Researcher: The target is a DUF3630 family protein from Thalassotalea euphylliae: MQQLTPSSSLAISAVWQRDDHLDIRFDGEFDEEDFTPLTQRVLDRLDNARVLENIPGADRHNVRFSLQLAGQNGYFVLNFEVYSQSCWLAAESDSELLILTELHHLLSGGT

The starting antibody Fv, numbered sequentially along each chain, is: VH: EVQLVESGGGLVQPGGSLRLSCAASEFTVSDNEMSWVRQAPGKGLEWVSVIDPGGYISYADSVKGRFTISRDSSKNTLYLQMNSLRAEDTAVYYCARGDYVMGFLYWGQGTLVTVSS VL: DIQMTQPPSPLFASVGDRVTITCRASQSVKKNVAWYQQKPGKAPKLLIYKASNLHSGVPSRFSGSGSETEFTLTISSLQPDDFATYYCQQYQYIPTTFGQGTKVEIK

A model of the two together, with the target as the first chain:
């Protein structure tokens, strides 16, 4: 018996850049069942993203992923927290901070 | 002109150790995603381990705790240290260079590891 | 881990046949699937990357299609050189995983 992965209908509605992370807003509330499809939704906007590790939890979910831009690897964590309805994409170190502005453009549908 | 040459395979008893090497030419090992992929006789391909330019390392569950991937930039060589070897580790071991776009574009010709009494 | 499932081996075919090999992922891997050809005693050889892009030097009779969970490798007119084992691989997730392989044998 084949089971299809549930698909979330939620879409990214806004992205704000902070000092060391991007805050991501969806057009509705998410729960634990949305973690996988929303992760895919975010990463689909980021060309050549690769999932390195999923850290599941009841009310939190962390996805470590990497991007290869201009021949360099950057490491990031996409975080979800159900209680606060928060989603944020954080650089793992200061070396990734320079890439955050580009990621902001990509997630916002820009150039 | 890209070449990957594996070496260090051979016959070893269960519980033994072996270190595989993969010498690379025409590209820098430390600037690229490098993997080990193995194939047991008559079986399919199984990814074993990866090291990427940023130093991220991961292992297949079947070898975690026993195998260690590393590289030496001065020798442009990738290594796989295999400890506590088991019969099921018997395979041809390939070194492969991957990338996020093309998967495993370059492969070596493999080195055979046989674990038997 | 993402399971990649290929049809049972062997697949029997004759020179000139259209051969289709499918590969199913246990969850979406978008277009991050590669196809490899392997002959006995040789390393795998990349044929297709990103589901549908033909690698340089690969004959145009090979093609790939699909996205998300369903992928297909097609050989439009099988040649004697094409009797080999074919593997799909997803590289969206670590650990990267391969299908079990589909051996194409002479009928």
């Amino acid at each position: 018996m084949q089971q299809l992965t549930p698909s979330s209908s939620l879409a990214i509605s806004a992205v704000w850049q902070r000092d060391d992370h991007l805050d991501i807003r969806f057009d509705g509330e998410f729960d634990e069942e949305d973690f996988t499809p929303l992760t895919q939704r975010v990463l689909d906007r980021l060309d050549n993203a690769r999932v390195l590790e999923n850290i599941p939890g009841a009310d939190r979910h962390n996805v470590r992923f990497s991007l290869q831009l201009a021949g360099q690897n950057g490491y990031f964590v996409l975080n979800f927290e159900v209680y606060s309805q928060s989603c944020w994409l954080a650089a793992e170190s200061d070396s990734e901070l320079l890439i955050l502005t580009e990621l902001h453009h990509l997630l916002s549908g820009g150039t | 002109e890209v070449q990957l040459v594996e070496s260090g395979g051979g016959l070893v008893q269960p519980g033994g150790s072996l270190r595989l090497s993969c010498a690379a030419s025409e590209f820098t090992v430390s600037d690229n995603e490098m993997s080990w992929v193995r194939q047991a006789p008559g079986k399919g391909l199984e990814w074993v381990s990866v090291i990427d330019p940023g130093g991220y390392i991961s292992y297949a569950d079947s070898v975690k705790g026993r195998f260690t991937i590393s590289r030496d930039s001065s020798k442009n060589t990738l290594y796989l240290q295999m400890n506590s070897l088991r019969a099921e580790d018997t395979a041809v071991y390939y070194c492969a260079r991957g990338d996020y776009v093309m998967g495993f574009l370059y492969w070596g010709q493999g080195t055979l590891v046989t674990v038997s009494s | 881990d993402i399971q990649m499932t290929q049809p049972p081996s062997p697949l029997f075919a004759s020179v000139g046949d259209r051969v289709t090999i499918t590969c199913r992922a246990s969850q979406s891997v978008k277009k991050n699937v590669a196809w490899y050809q392997q002959k006995p005693g040789k390393a795998p050889k990349l044929l297709i990357y990103k589901a549908s892009n033909l690698h340089s030097g690969v004959p145009s009779r090979f093609s790939g299609s699909g996205s998300e969970t369903e992928f297909t490798l097609t050989i439009s007119s099988l040649q004697p050189d094409d009797f080999a084992t074919y593997y799909c691989q997803q590289y969206q997730y670590i650990p990267t995983t391969f299908g079990q392989g589909t051996k194409v044998e002479i009928k």

Modeller: All structures and changes in binding described here are predictions, not measurements.

Researcher: What happens with heavy-chain G54P and light-chain S28M together?

Modeller: Predicted affinity is far lower. Heavy-chain Gly54, in CDR-H2, makes a backbone hydrogen bond to target Tyr75, while light-chain Ser28 only grazes target Gln40. The variant has no reliable pose. Proline may distort the loop, but the two effects cannot be separated.

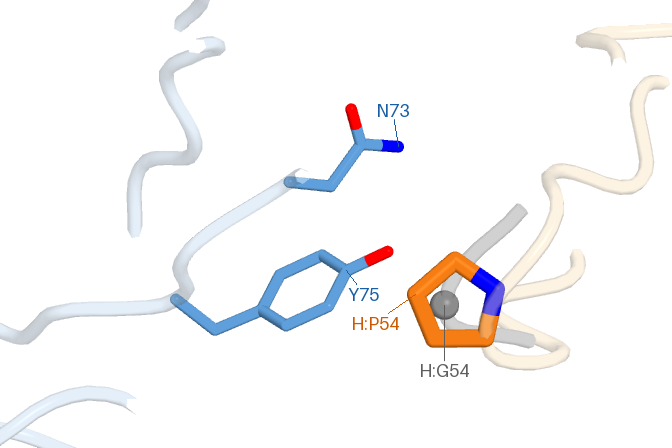
Heavy-chain G54P near target Asn73 and Tyr75, with the old side chain gray, the new one orange and target residues blue. Here and below, any dashes link polar atoms that lie close in one sampled model; the text counts only contacts that most of the models share.

Researcher: And heavy-chain D99N, in CDR-H3?

Modeller: It ranks worse. Asp99 hardly reaches target Arg50. Asn99 gains a backbone hydrogen bond to it, but light-chain Lys30 stops packing against target Asp44. A negative charge near the arginine may help even without close contact.

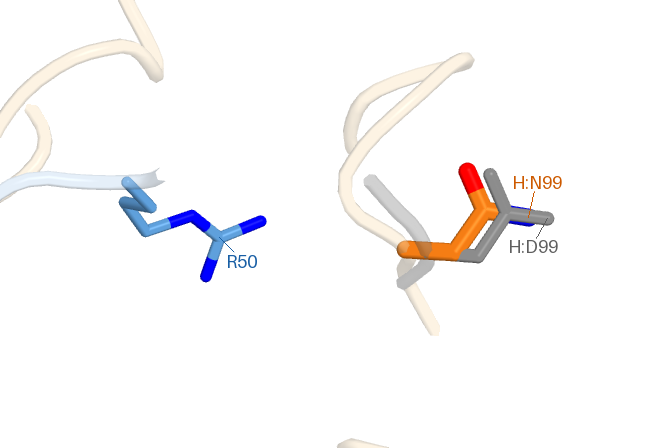
Heavy-chain D99N beside target Arg50.

Researcher: What about heavy-chain G54F alone?

Modeller: The variant is predicted to bind much worse. Again no dependable pose emerges, this time from a single replacement. A bulky ring probably does not fit where glycine brings the backbone up to target Tyr75.

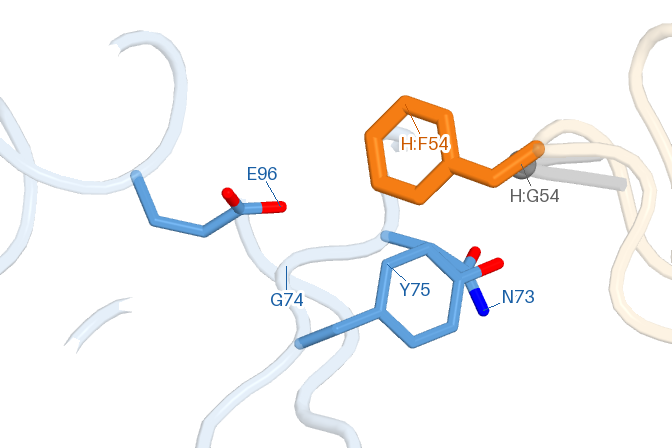
Heavy-chain G54F, overlaid on the parent pose, near target Asn73, Tyr75 and Glu96.

Researcher: How does heavy-chain Y56L fare?

Modeller: The modelled interaction gets much weaker. Tyr56, also in CDR-H2, packs against target Leu52 and Tyr75 and hydrogen-bonds to the Leu52 backbone. Leucine keeps the packing partners but loses the bond. I infer that the site needs more than hydrophobicity, perhaps the broad ring, its hydroxyl or both.

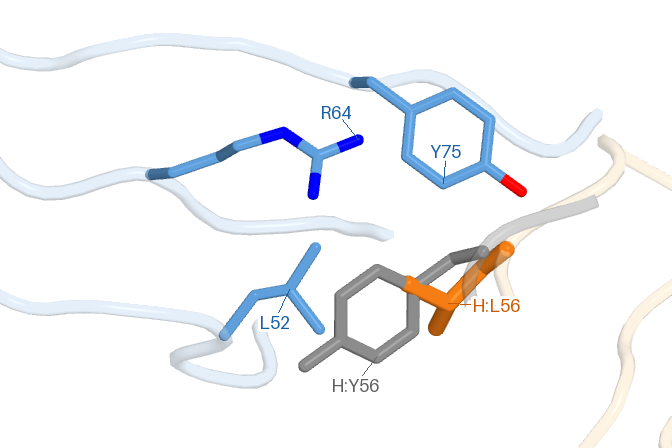
Heavy-chain Y56L with target Leu52, Arg64 and Tyr75.

Researcher: What does light-chain Y93D do in CDR-L3?

Modeller: Predicted affinity is lower. Tyr93 hydrogen-bonds to target Gln40 and rests on target Val51. Aspartate retains only the valine contact, and a charged group is likely a poor neighbour for that nonpolar side chain.

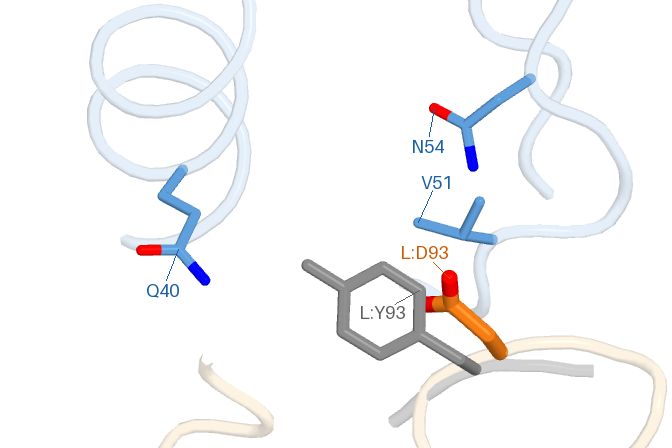
Light-chain Y93D with target Gln40, Val51 and Asn54.

Researcher: And light-chain K30R, in CDR-L1?

Modeller: This variant is predicted to bind better and becomes the parent sequence. Lys30 packs against target Asp44 and forms a salt bridge with it. Arginine keeps the bridge and packs instead on Gln40 and Leu43 of the same target helix. Its longer reach and flat guanidinium group plausibly cover more of that surface.

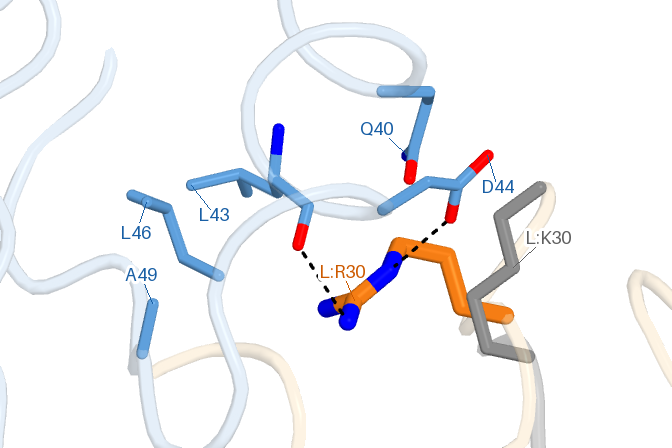
Light-chain K30R with target Gln40, Leu43 and Asp44.

Researcher: What comes of light-chain I94L?

Modeller: It ranks worse than the new parent sequence. Both residues pack on target Arg50 and Leu52 and form a backbone-to-backbone hydrogen bond with target Val51. Elsewhere, heavy-chain Tyr56 gains packing on target Arg64, while light-chain Tyr91 loses its backbone bond to Arg50. Isoleucine, branched close to the backbone, may hold CDR-L3 better against this target strand.

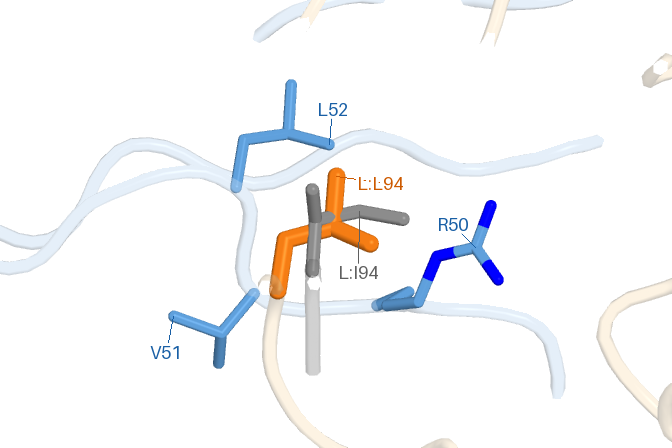
Light-chain I94L with target Arg50, Val51 and Leu52.

Researcher: How about light-chain Y91H?

Modeller: Predicted affinity is about the same. Histidine keeps the tyrosine's backbone hydrogen bond to target Arg50 and adds another through its side chain. Light-chain Lys50 gains a salt bridge with target Asp47 and light-chain Gln92 a hydrogen bond to target Gln40, but light-chain Ile94 slips off target Leu52. The added polar contacts bring no net benefit, perhaps because they replace bonds to water. Tyr91 stays.

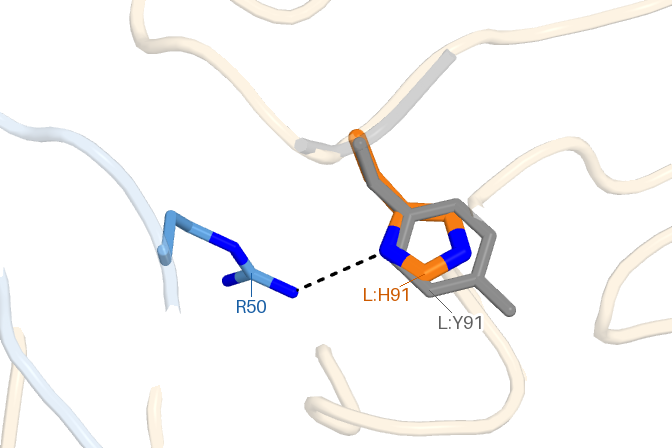
Light-chain Y91H beside target Arg50.

Researcher: What if the replacement is light-chain Y93M?

Modeller: The ranking hardly moves, so Tyr93 stays too. Like aspartate, methionine loses the hydrogen bond to target Gln40 and still touches target Val51. That suggests the bond is dispensable and the aspartate suffered from its charge or small size.

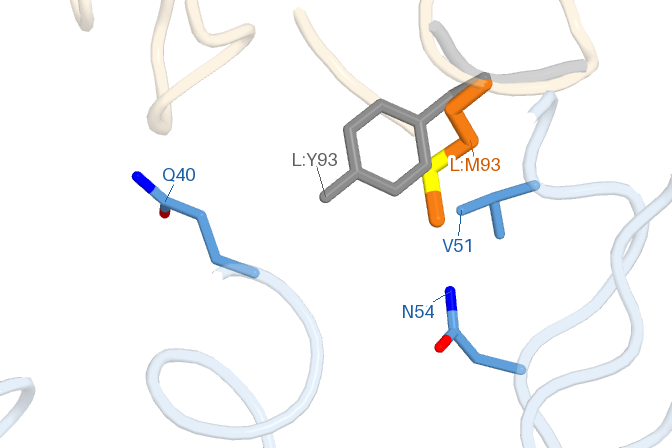
Light-chain Y93M with target Gln40, Val51 and Asn54.

Researcher: And light-chain Q92F?

Modeller: The modelled interaction is essentially unchanged. Phenylalanine preserves the glutamine's backbone-to-backbone hydrogen bond with target Val51 and adds packing on that residue. Heavy-chain Tyr100 picks up target Ala49, while light-chain Arg30 loses target Leu43. The gains and loss may cancel, and the replacement is not kept.

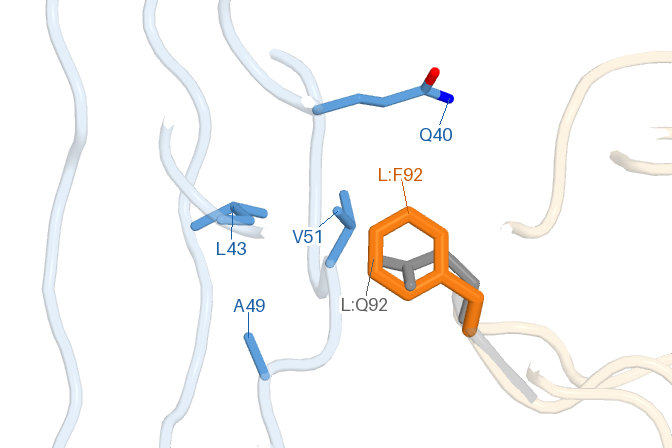
Light-chain Q92F with target Gln40, Leu43, Ala49 and Val51.

Researcher: What happens with heavy-chain G54N?

Modeller: The variant is predicted to bind worse. Asparagine packs on target Tyr75 but gives up the glycine's backbone hydrogen bond to it. Heavy-chain Asp52 also stops packing on Tyr75, and heavy-chain Tyr100 on target Asn48. Together with the proline and phenylalanine results, this suggests a tight spot that depends on glycine's small size or backbone freedom.

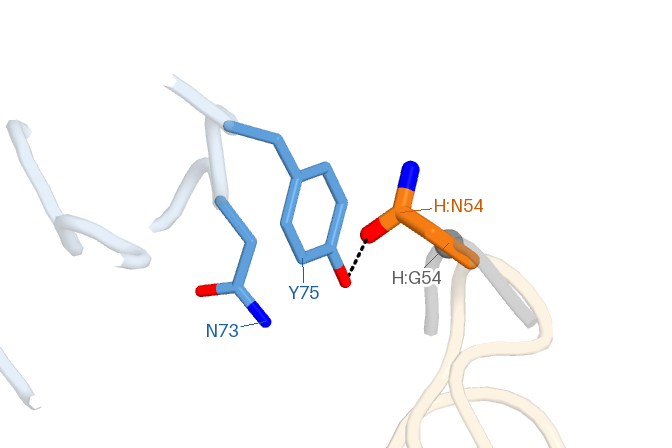
Heavy-chain G54N with target Asn73 and Tyr75.

Researcher: How do light-chain R30S and Q92Y do together?

Modeller: Predicted affinity is higher, and both enter the parent sequence. Ser30 trades the arginine's salt bridge and helix packing for a hydrogen bond to target Asp44. Tyr92 keeps the backbone bond with target Val51 and packs on it. In the heavy chain, Asp52 gains a hydrogen bond to target Asn73, Tyr56 packs on target Arg64, and Tyr100 makes a backbone bond to target Gln68. Light-chain Ser28 loses a backbone bond to target Gln40.

Since phenylalanine at 92 made no difference beside Arg30, the smaller serine may leave room for a ring. Neither replacement appears alone, though, so the credit belongs to the pair.

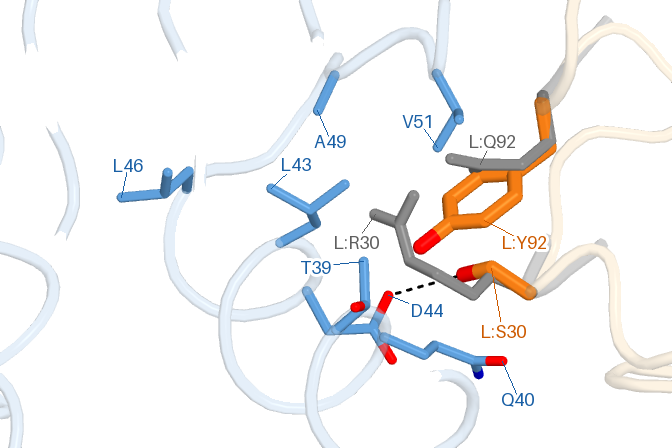
Light-chain R30S and Q92Y with target Gln40, Leu43, Asp44 and Val51.

Researcher: What about heavy-chain Y100F with light-chain T96A?

Modeller: The modelled interaction gets weaker. Tyr100, in CDR-H3, packs against target Asn48 to Arg50 and Ser66 to Gln68, and hydrogen-bonds to Ser66, Asn73 and, through its backbone, Gln68. Phenylalanine keeps the packing but none of those bonds. Among other shifts, heavy-chain Asp52 loses its bond to target Asn73. The missing hydroxyl is a plausible cause. Light-chain position 96 has no stable target contact with either residue, but could act indirectly.

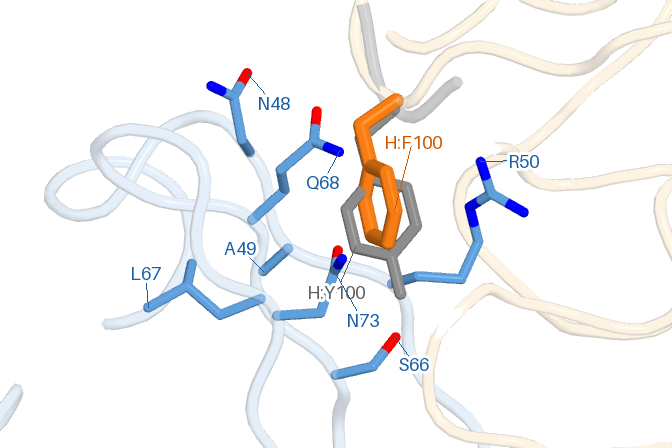
Heavy-chain Y100F with target Asn48 to Arg50, Ser66 to Gln68, and Asn73.

Researcher: And heavy-chain Y100D alone?

Modeller: It ranks worse. Aspartate forms a salt bridge with target Arg50, but packs only on target Asn48 and loses the tyrosine's hydrogen bonds. Heavy-chain Tyr56 also exchanges packing on target Arg64 for a backbone bond to target Tyr75. One charge pair apparently cannot replace a ring that fills the site and satisfies its polar groups.

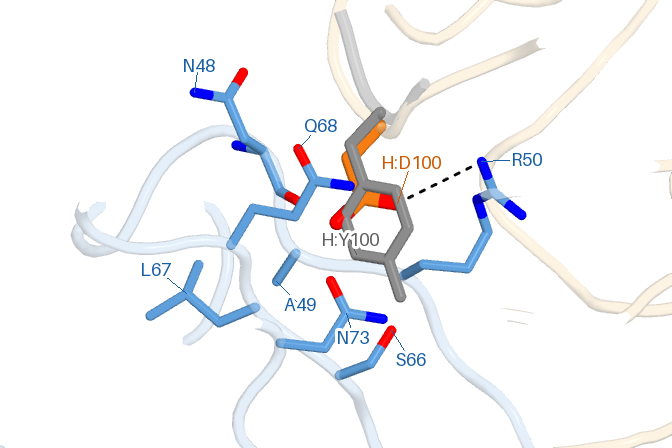
Heavy-chain Y100D with target Asn48, Arg50, Ser66, Gln68 and Asn73.

Researcher: What is the effect of heavy-chain Y56G with light-chain Y93W?

Modeller: Predicted affinity is much lower, and the antibody takes a different pose. In the parent sequence, heavy-chain Tyr56 packs on target Leu52, Arg64 and Tyr75, and light-chain Tyr93 on target Val51. Now Gly56 merely brushes target Ser13, Ala14 and Trp16, while Trp93 lies against target His21 and Trp88. Losing the ring at 56 would fit the leucine result, but the bulkier tryptophan may contribute.

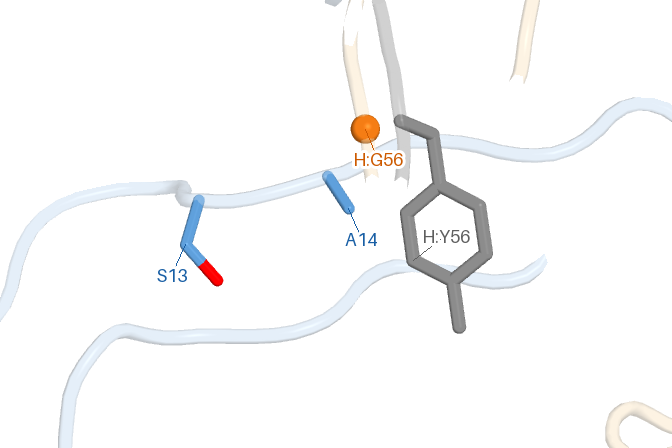
Heavy-chain Y56G near target Ser13 and Ala14, with the parent overlaid on the variant's pose.

Researcher: How does light-chain N32Y fare?

Modeller: The modelled interaction gets stronger, making this the parent sequence. Asn32, in CDR-L1, scarcely contacts target Ala49. Tyrosine reaches the adjoining target loop, hydrogen-bonding to Asp47 and the Asn48 backbone and packing on Asn48. Light-chain Ser30 and Tyr92 gain packing on target Gln40 and Leu43 respectively, and light-chain Glu68 no longer sits close to the like charge of target Asp44. The ring probably spans a gap that asparagine could not, delivering a hydroxyl to the polar loop.

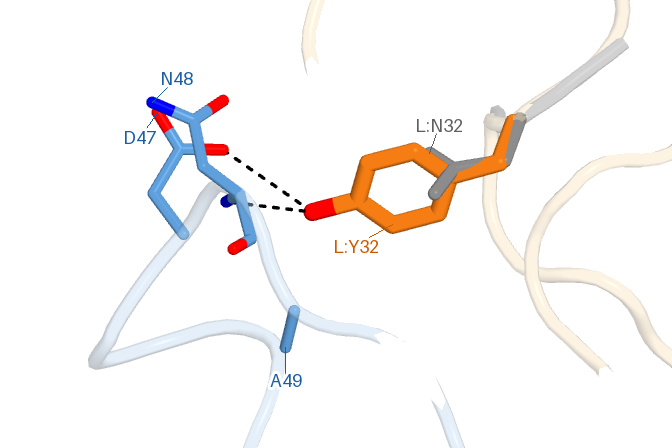
Light-chain N32Y with target Asp47, Asn48 and Ala49.

Researcher: And heavy-chain D52Y?

Modeller: It is predicted to bind far worse. Asp52, in CDR-H2, hydrogen-bonds to target Asn73 and Tyr75 and packs against Tyr75. With tyrosine there is no trustworthy pose to inspect. The site likely suits a compact hydrogen-bond acceptor and lacks room for a ring.

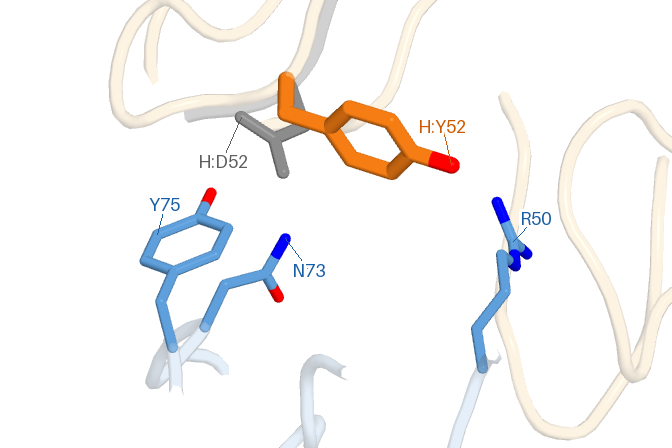
Heavy-chain D52Y, overlaid on the parent pose, near target Arg50, Asn73 and Tyr75.

Researcher: Which design is best overall?

Modeller: The one carrying light-chain K30S, N32Y and Q92Y, with the heavy chain unchanged. Its predicted affinity is far higher than at the start, and its interface is modelled with confidence.

Its sequence is: VH: EVQLVESGGGLVQPGGSLRLSCAASEFTVSDNEMSWVRQAPGKGLEWVSVIDPGGYISYADSVKGRFTISRDSSKNTLYLQMNSLRAEDTAVYYCARGDYVMGFLYWGQGTLVTVSS VL: DIQMTQPPSPLFASVGDRVTITCRASQSVSKYVAWYQQKPGKAPKLLIYKASNLHSGVPSRFSGSGSETEFTLTISSLQPDDFATYYCQQYYYIPTTFGQGTKVEIK

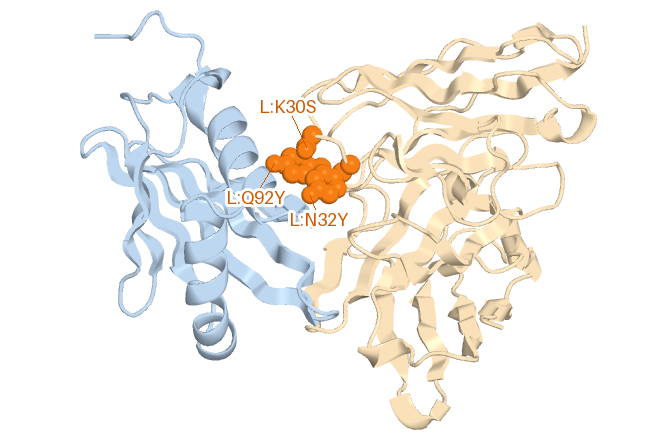
The final complex, with the target pale blue, the binder pale orange and side chains that differ from the start as orange spheres.

Researcher: So what does this target want from a binder?

Modeller: On the heavy chain, the predictions favor Tyr100 for both packing and hydrogen bonds around target Ser66 and Asn73. Facing target Tyr75, they favor a compact Asp52, glycine at 54 and tyrosine at 56. Near target Arg50 they favor keeping heavy-chain Asp99. Heavy-chain Glu33 forms a salt bridge with that arginine, though no variant tests it.

On the light chain, they favor backbone bonds from positions 91, 92 and 94 to target Arg50 and Val51, with isoleucine at 94 and tyrosine or methionine at 93. Ser30 and Tyr92 work as a pair by the target helix, and Tyr32 joins light-chain Lys50 at the target's Asp47 and Asn48 loop.

The predictions argue against crowding heavy-chain 52 or 54, removing the tyrosines at heavy-chain 56 or 100, and putting aspartate at light-chain 93. They also show that a new hydrogen bond or salt bridge need not help when existing packing is lost along the way.